The target was a protein from Telmatocola sphagniphila containing an RNA polymerase sigma-70 region 2 domain. The site was a helical surface with a hydrophobic middle and charged edges.

Target sequence: MLIPMTVPVSIPVLSLEARQQAFVTILPLLETKARFALRDLASPHDREDAVAEVVALAWEHFRQSRPLPASRFIQQIPLFIATVRQRLSSCPV

The starting minibinder, 65 residues long: SEPEAPRFFSRFFWRIFLSMPEEDREFMMRLLERMVNKLKGGSPEARREYEAFRRAYEAEKRARQ

Predicted starting complex, target first:
């Protein structure tokens, strides 16, 4: 059972596109940091899966109604990575 | 254990993806495509899974028009 989407309550189209573009600008750094931090995962498949999860979490926070300056957002990247690592360790092989 | 279905993109990713507005889903698909393209010499199964995921998303999008 899925919750219907009712989200576009207050977002102007121009602001969303600007946030998307800003996120694209930081994306290479986000990927690099995530891949490095997750380099200990034995499966390349699992590692790339985890990197995709980091990217999704990061975007979810980045799209919030008050965008952070890039320098403040970059400081949050370790938190997104830690969230994914904690989820992975709660479901070990 | 392994939360697997579809395997490359976990159930956790799938839940986040489904909670997004459609504009964000299209954006996320473009980001994922960029990431998979960087894996040119990497994982053929990751590329196949991405393409299957992309096809499923595009079929869902057409059905929702």
């Amino acid at each position: 059972m899925l919750i219907p989407m009712t989200v576009p309550v207050s977002i102007p189209v121009l602001s969303l596109e600007a946030r998307q573009q800003a996120f694209v600008t930081i994306l290479p750094l986000l990927e690099t940091k995530a891949r490095f931090a997750l380099r200990d995962l034995a499966s390349p498949h699992d590692r790339e899966d985890a990197v995709a999860e980091v990217v999704a979490l990061a975007w979810e926070h980045f799209r919030q109604s008050r965008p952070l300056p890039a320098s403040r957002f970059i400081q949050q990247i370790p938190l997104f990575i830690a969230t994914v690592r904690q989820r992975l360790s709660s479901c070990p092989v | 254990s392994e939360p697997e279905a579809p395997r490359f993109f976990s159930r956790f990713f799938w839940r986040i993806f489904l909670s997004m507005p459609e504009e964000d889903r299209e954006f996320m698909m473009r980001l994922l495509e960029r990431m998979v393209n960087k894996l040119k010499g990497g994982s053929p199964e990751a590329r196949r899974e991405y393409e299957a995921f992309r096809r499923a998303y595009e079929a869902e999008k057409r059905a929702r028009q």

Initially, the binder's first helix lay against target Ala52, Glu53 and Ala56, and its second covered Phe23, Leu27 and Trp59. Each step mutated the reference, meaning the best design so far. All structures and outcomes were computed, and none was confirmed by experiment.

## Step 1: S1M, R7Y, E49H

With S1M, R7Y and E49H, predicted affinity stayed about level. In the binder's opening loop, Arg7 had rested on target His45, whereas Tyr7 only grazed Asp49. His49, in the third helix, settled against target His45, perhaps compensating. Position 1 made no lasting contact, and the starting design remained the reference.

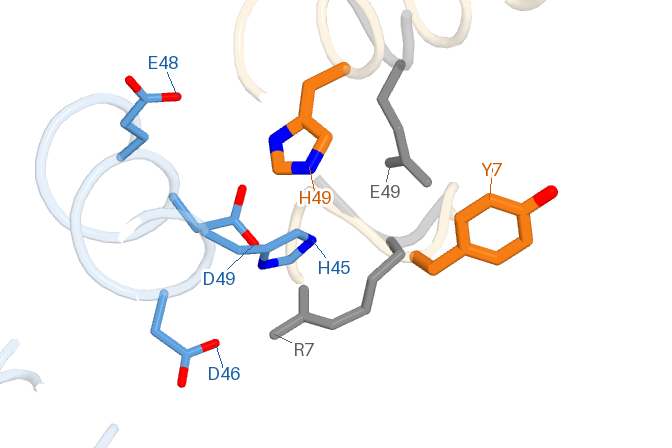
R7Y and E49H near target His45 and Asp49, with old side chains gray, new ones orange and target residues blue. These views use one predicted model apiece and draw its polar contacts as dashes; the description keeps to bonds found in a majority of the models.

## Step 2: M35K

M35K made little difference to predicted affinity and was not kept. The binder's second helix traded packing against target Val55 for a salt bridge to Glu48, but the lysine also approached positively charged target Arg35. These effects may have cancelled.

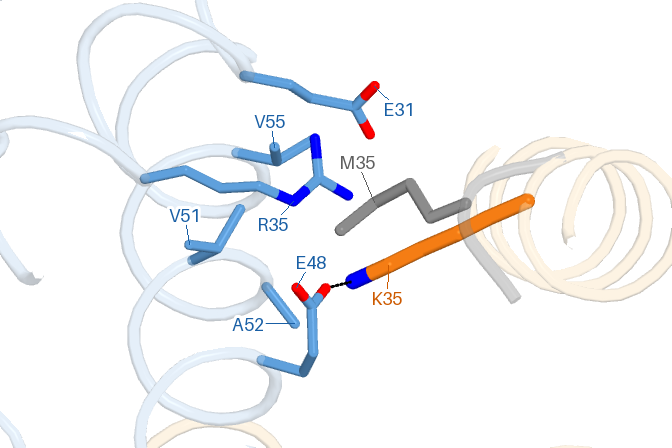
M35K beside target Arg35, Glu48 and Val55.

## Step 3: S1R

Predicted affinity was essentially unchanged by S1R, so the reference stood. Neither side chain at the binder's N-terminus engaged the target consistently.

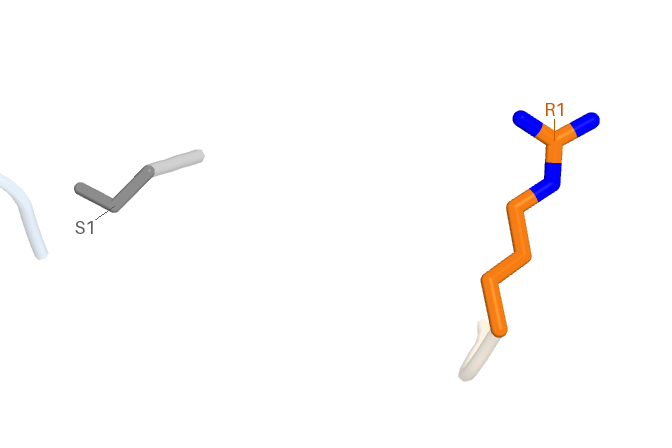
S1R, with the old binder overlaid on the new pose and no target residue nearby.

## Step 4: E49Q

E49Q left predicted affinity about the same and was set aside. Binder Glu49 had only brushed target His45, while Gln49 packed against it and formed a hydrogen bond. Meanwhile, binder Phe12 lost its packing against target Glu53, possibly offsetting the gain.

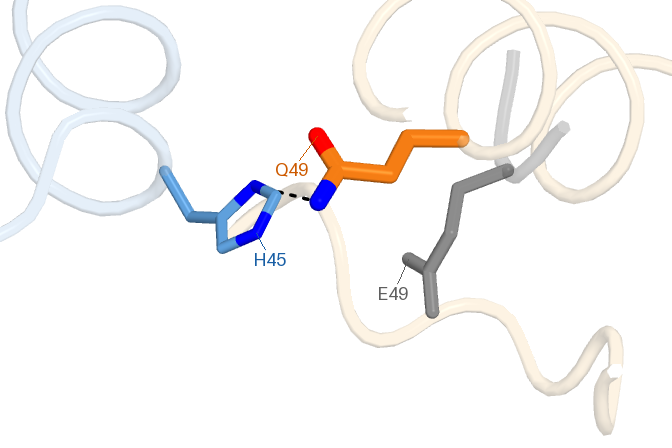
E49Q next to target His45.

## Step 5: F9P, F13E, L32Y

Predicted affinity fell with F9P, F13E and L32Y, which were discarded. Binder Phe9 and, marginally, Leu32 had touched target Ala52, while Phe13 covered Ala52, Glu53 and Ala56. The variant could not be placed reliably. Glutamate seems ill suited to a nonpolar patch beside an acid, but its effect was not isolated.

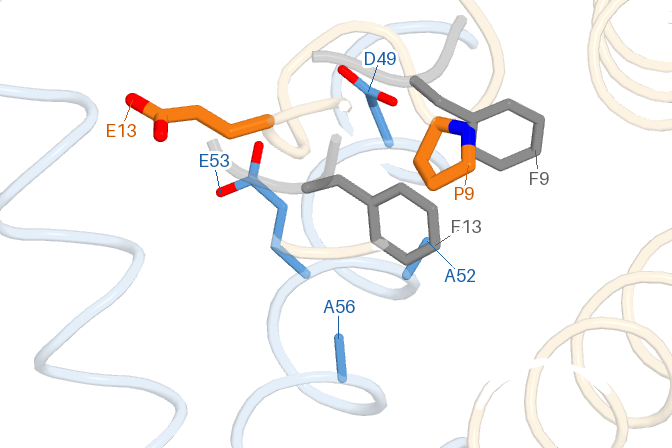
F13E and F9P overlaid on the earlier pose, near target Ala52, Glu53 and Ala56.

## Step 6: F8S, D24I, F27Y

Together, F8S, D24I and F27Y were expected to reduce affinity and were rejected. The new pose was uncertain. Binder Phe8 had been peripheral, but Asp24 had formed a salt bridge with target Arg63, which isoleucine cannot do. Binder Phe27 had nestled among target Gln20, Phe23, Val24 and Trp59, where an added hydroxyl might fit poorly.

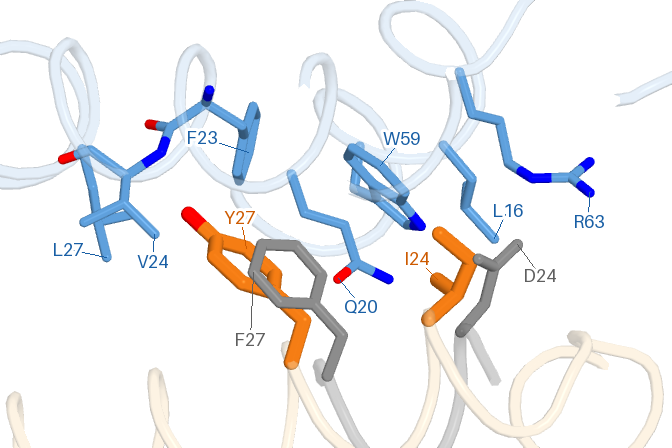
D24I and F27Y overlaid on the earlier pose, near target Phe23, Trp59 and Arg63.

## Step 7: S1V, D24M, F27Y

Predicted affinity was lower with S1V, D24M and F27Y, and the reference held. Again no dependable pose emerged. Both this variant and the previous one removed the binder's Asp24 charge and introduced Tyr27, so either change, or both, could be responsible.

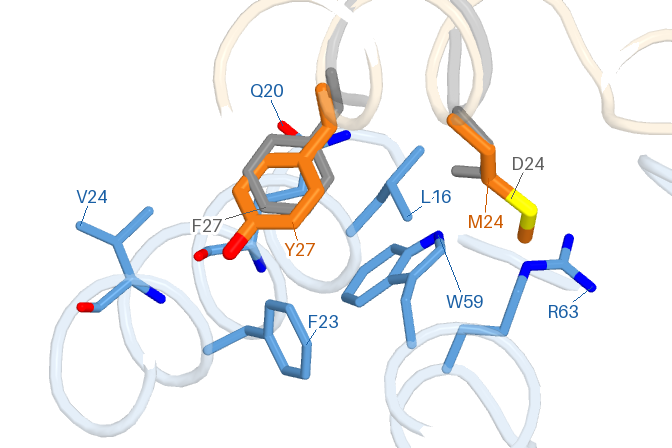
F27Y and D24M overlaid on the earlier pose, near target Val24, Trp59 and Arg63.

## Step 8: F9E, L39A, A46D

F9E, L39A and A46D hardly moved predicted affinity and were not retained. Binder position 9 gave up packing against target Ala52, position 39 lost faint contacts, and Asp46 skimmed target His45. The hydrogen bond from binder Ser10 to target Glu53 also disappeared, suggesting that these loop contacts were dispensable.

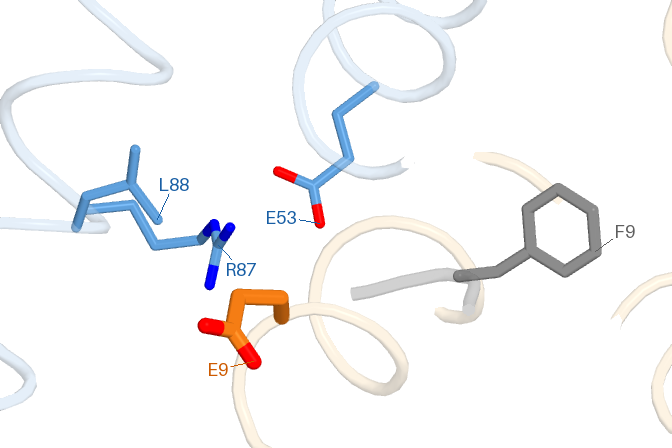
F9E near target Glu53 and Arg87, with the old binder overlaid on the new pose.

## Step 9: F12P, R34K, K38R

Predicted affinity rose with F12P, R34K and K38R, making this the new reference. In the binder's second helix, Lys38 had lacked a stable partner, but Arg38 lay against target Pro28 and formed a salt bridge with Glu31. Lys34 packed against target Val24 and Leu27, which Arg34 had only grazed, and binder Asp24 gained a hydrogen bond to target Trp59. These gains apparently outweighed the losses, including Phe12's packing against target Glu53 and Arg87.

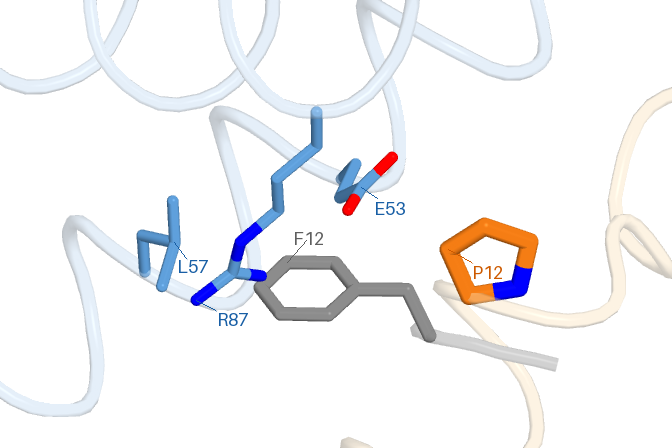
F12P beside target Glu53, Leu57 and Arg87.

## Step 10: I16K, L18M, P44E

The combination of I16K, L18M and P44E was expected to enhance affinity and was carried forward. In the binder's first helix, Ile16 had leaned on target Glu53, whereas Lys16 formed a salt bridge with Glu60. That pairing is the likeliest explanation, since positions 18 and 44 had no persistent target contact, but it was never tested alone.

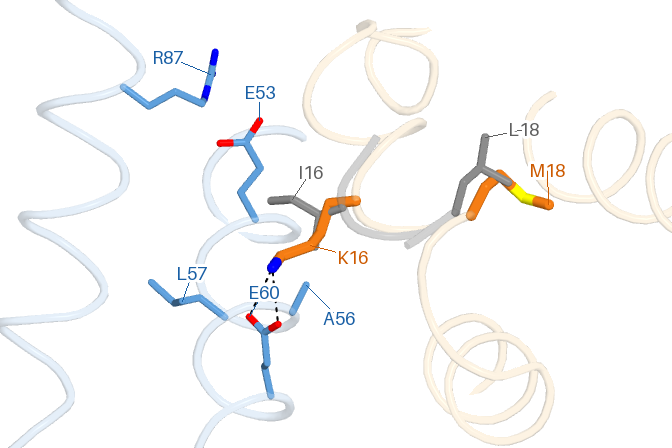
I16K and L18M, shown with target Glu53, Ala56 and Glu60.

## Step 11: R7H, M35R, E49N

R7H, M35R and E49N lowered predicted affinity and were dropped. Binder position 7 lost the salt bridge it now had with target Asp46. Arginine at binder position 35 paired with target Glu48, but gave up methionine's contacts with Leu27, Val51 and Val55 and approached the target's own Arg35. A hydrogen bond from binder Asn49 to target His45 apparently could not compensate.

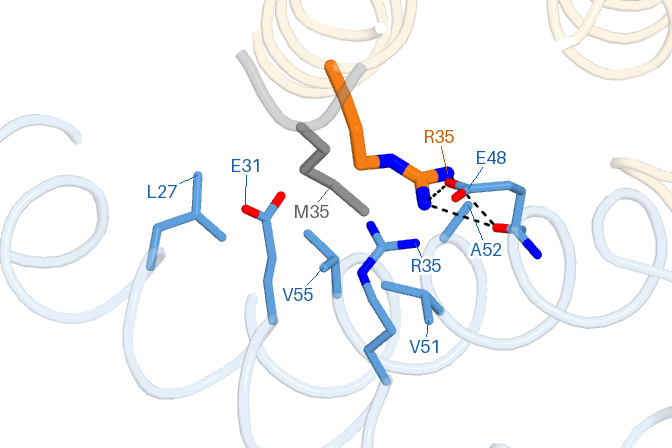
M35R among target Leu27, Arg35, Glu48 and Val55.

## Step 12: R38Q

Predicted affinity fell sharply with R38Q, so arginine stayed. Shorter and neutral, binder Gln38 scarcely reached target Glu31, losing both the salt bridge and the packing against Pro28. This single mutation pointed to Arg38 as an anchor.

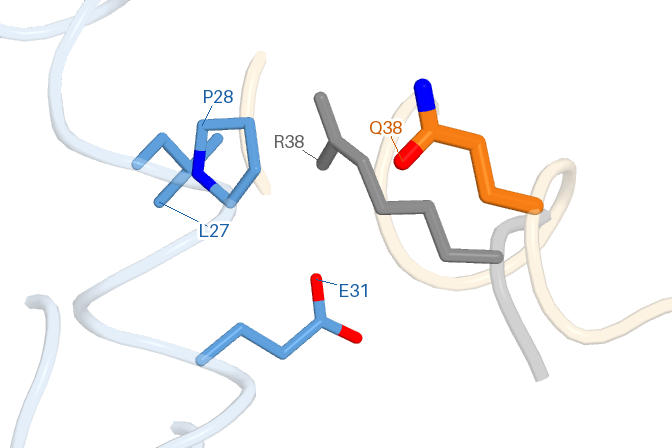
R38Q beside target Pro28 and Glu31.

## Step 13: R30K, L31I, M35L

With R30K, L31I and M35L, predicted affinity was far lower, and the reference was unchanged. Binder position 30 lost its hydrogen bond to target Gln20, position 31 its packing against Phe23, and position 35 its contacts with Leu27 and Val51. Each mutation preserved chemical character, suggesting that exact shape mattered along this helix.

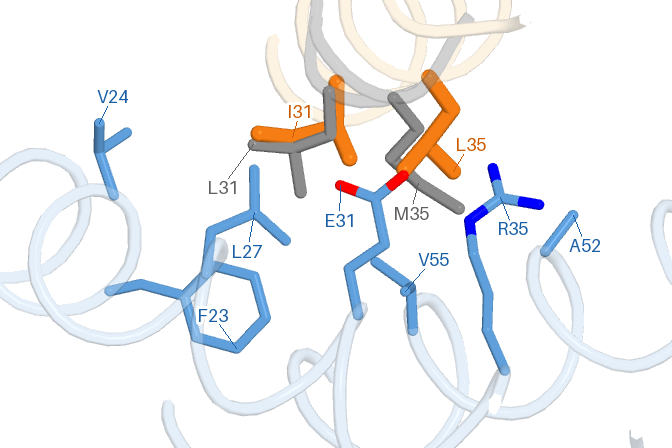
M35L and L31I facing target Phe23, Leu27 and Val55.

## Step 14: S10G

S10G raised predicted affinity and entered the reference. Binder Ser10 had by now been hydrogen bonding to target Asp49. Glycine gave that up, but binder Arg11 gained packing against Asp49 and a hydrogen bond to the target's His45 backbone. The backbone of binder Phe13 also bonded to Asp49. Glycine's flexibility may have let the loop settle closer.

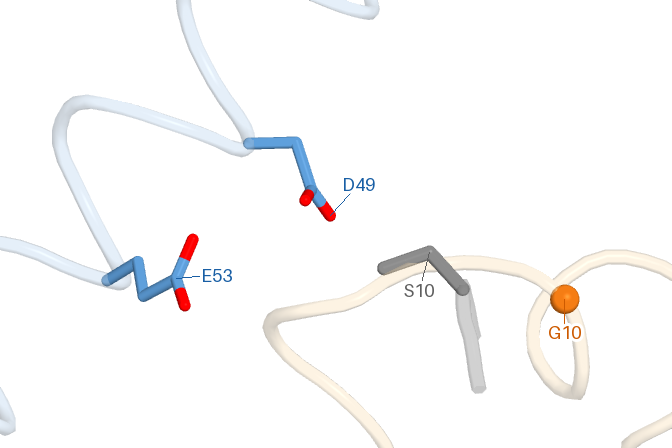
S10G near target Asp49 and Glu53.

## Step 15: A46K

A46K was expected to reduce affinity greatly and was rejected. In the binder's third helix, Ala46 had no regular partner, while Lys46 rested on target Glu48. The contacts just gained by binder Arg11 and Phe13 vanished, so the long, positive side chain may have displaced the loop.

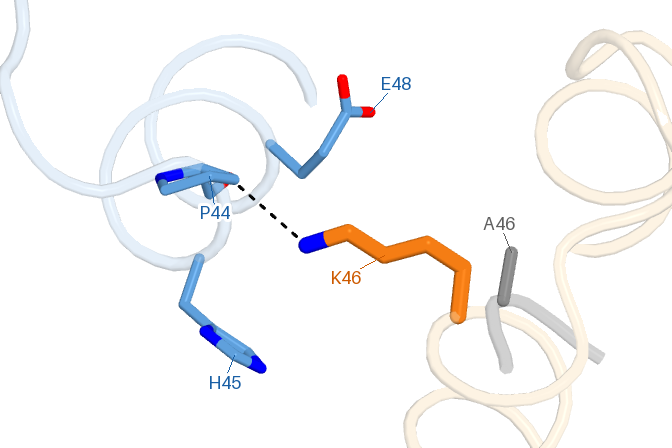
A46K near target Pro44, His45 and Glu48.

## Step 16: E23D, R30N, E49D

Predicted affinity fell after E23D, R30N and E49D, and none was kept. Binder Glu23 had packed against target Leu16, Arg30 had bonded to Gln20, and Glu49 had brushed His45. The shorter replacements lost these contacts, probably for lack of reach. The hydrogen bonds gained in step 14 disappeared too.

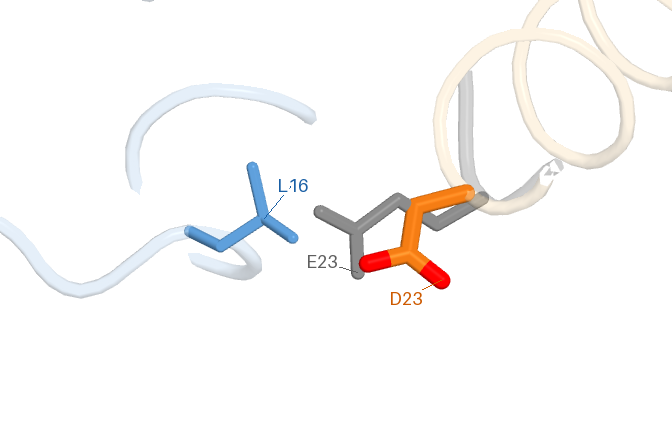
E23D beside target Leu16.

## Step 17: R11S, M20R, M28D

R11S, M20R and M28D gave much lower predicted affinity, leaving the reference in place. No reliable pose was found. Binder Arg11 had engaged target His45 and Asp49, Met20 had covered Ala56, and Met28 both Val55 and Ala56. Shortening the arginine and putting charges on that nonpolar patch are both plausible causes.

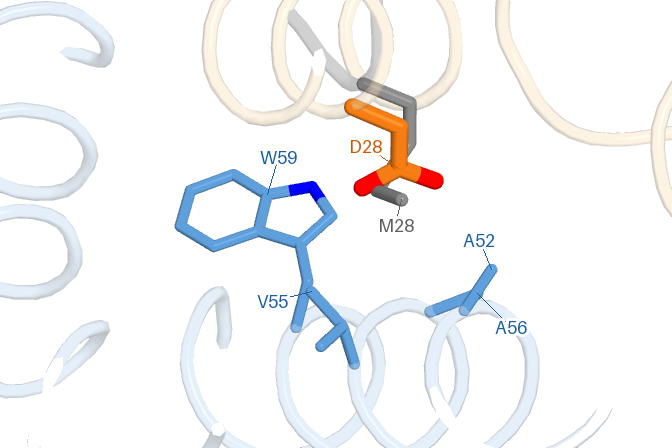
M28D overlaid on the earlier pose, near target Val55, Ala56 and Trp59.

## What the predictions favor

The best design came from step 14 and carried S10G, F12P, I16K, L18M, R34K, K38R and P44E. Its modelled interface was confident, and its predicted affinity was far higher than at the start.

Final sequence: SEPEAPRFFGRPFWRKFMSMPEEDREFMMRLLEKMVNRLKGGSEEARREYEAFRRAYEAEKRARQ

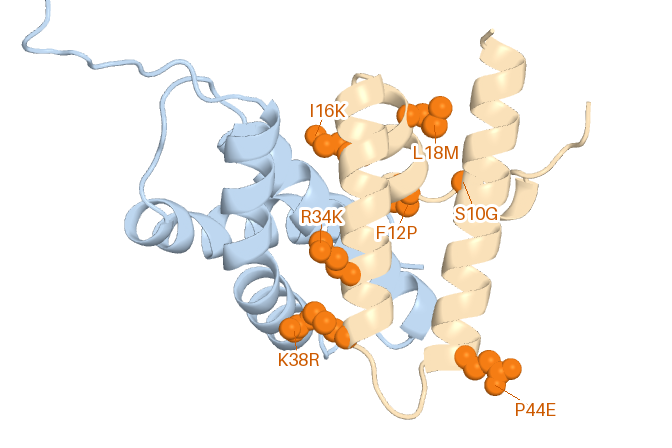
The final complex, with the target pale blue, the binder pale orange and mutated side chains as orange spheres.

The predictions favor a hydrophobic binder face of Phe13, Phe27, Met28, Leu31 and Met35, covering the target from Phe23 and Leu27 across to Ala52, Ala56 and Trp59. Around it they favor complementary charges: binder Arg38 with target Glu31, the best supported, then Lys16 with Glu60 and Asp24 with Arg63. Long side chains at binder positions 11, 23, 30 and 34 reach the rim, while glycine at 10 and alanine at 46 appear to let the loop meet target His45 and Asp49.

They argue against glutamine at 38 and lysine at 46. Less directly, through grouped mutations, they also discourage acids at 13 or 28, tyrosine at 27, shorter rim residues and even conservative reshaping of the second helix's hydrophobic face.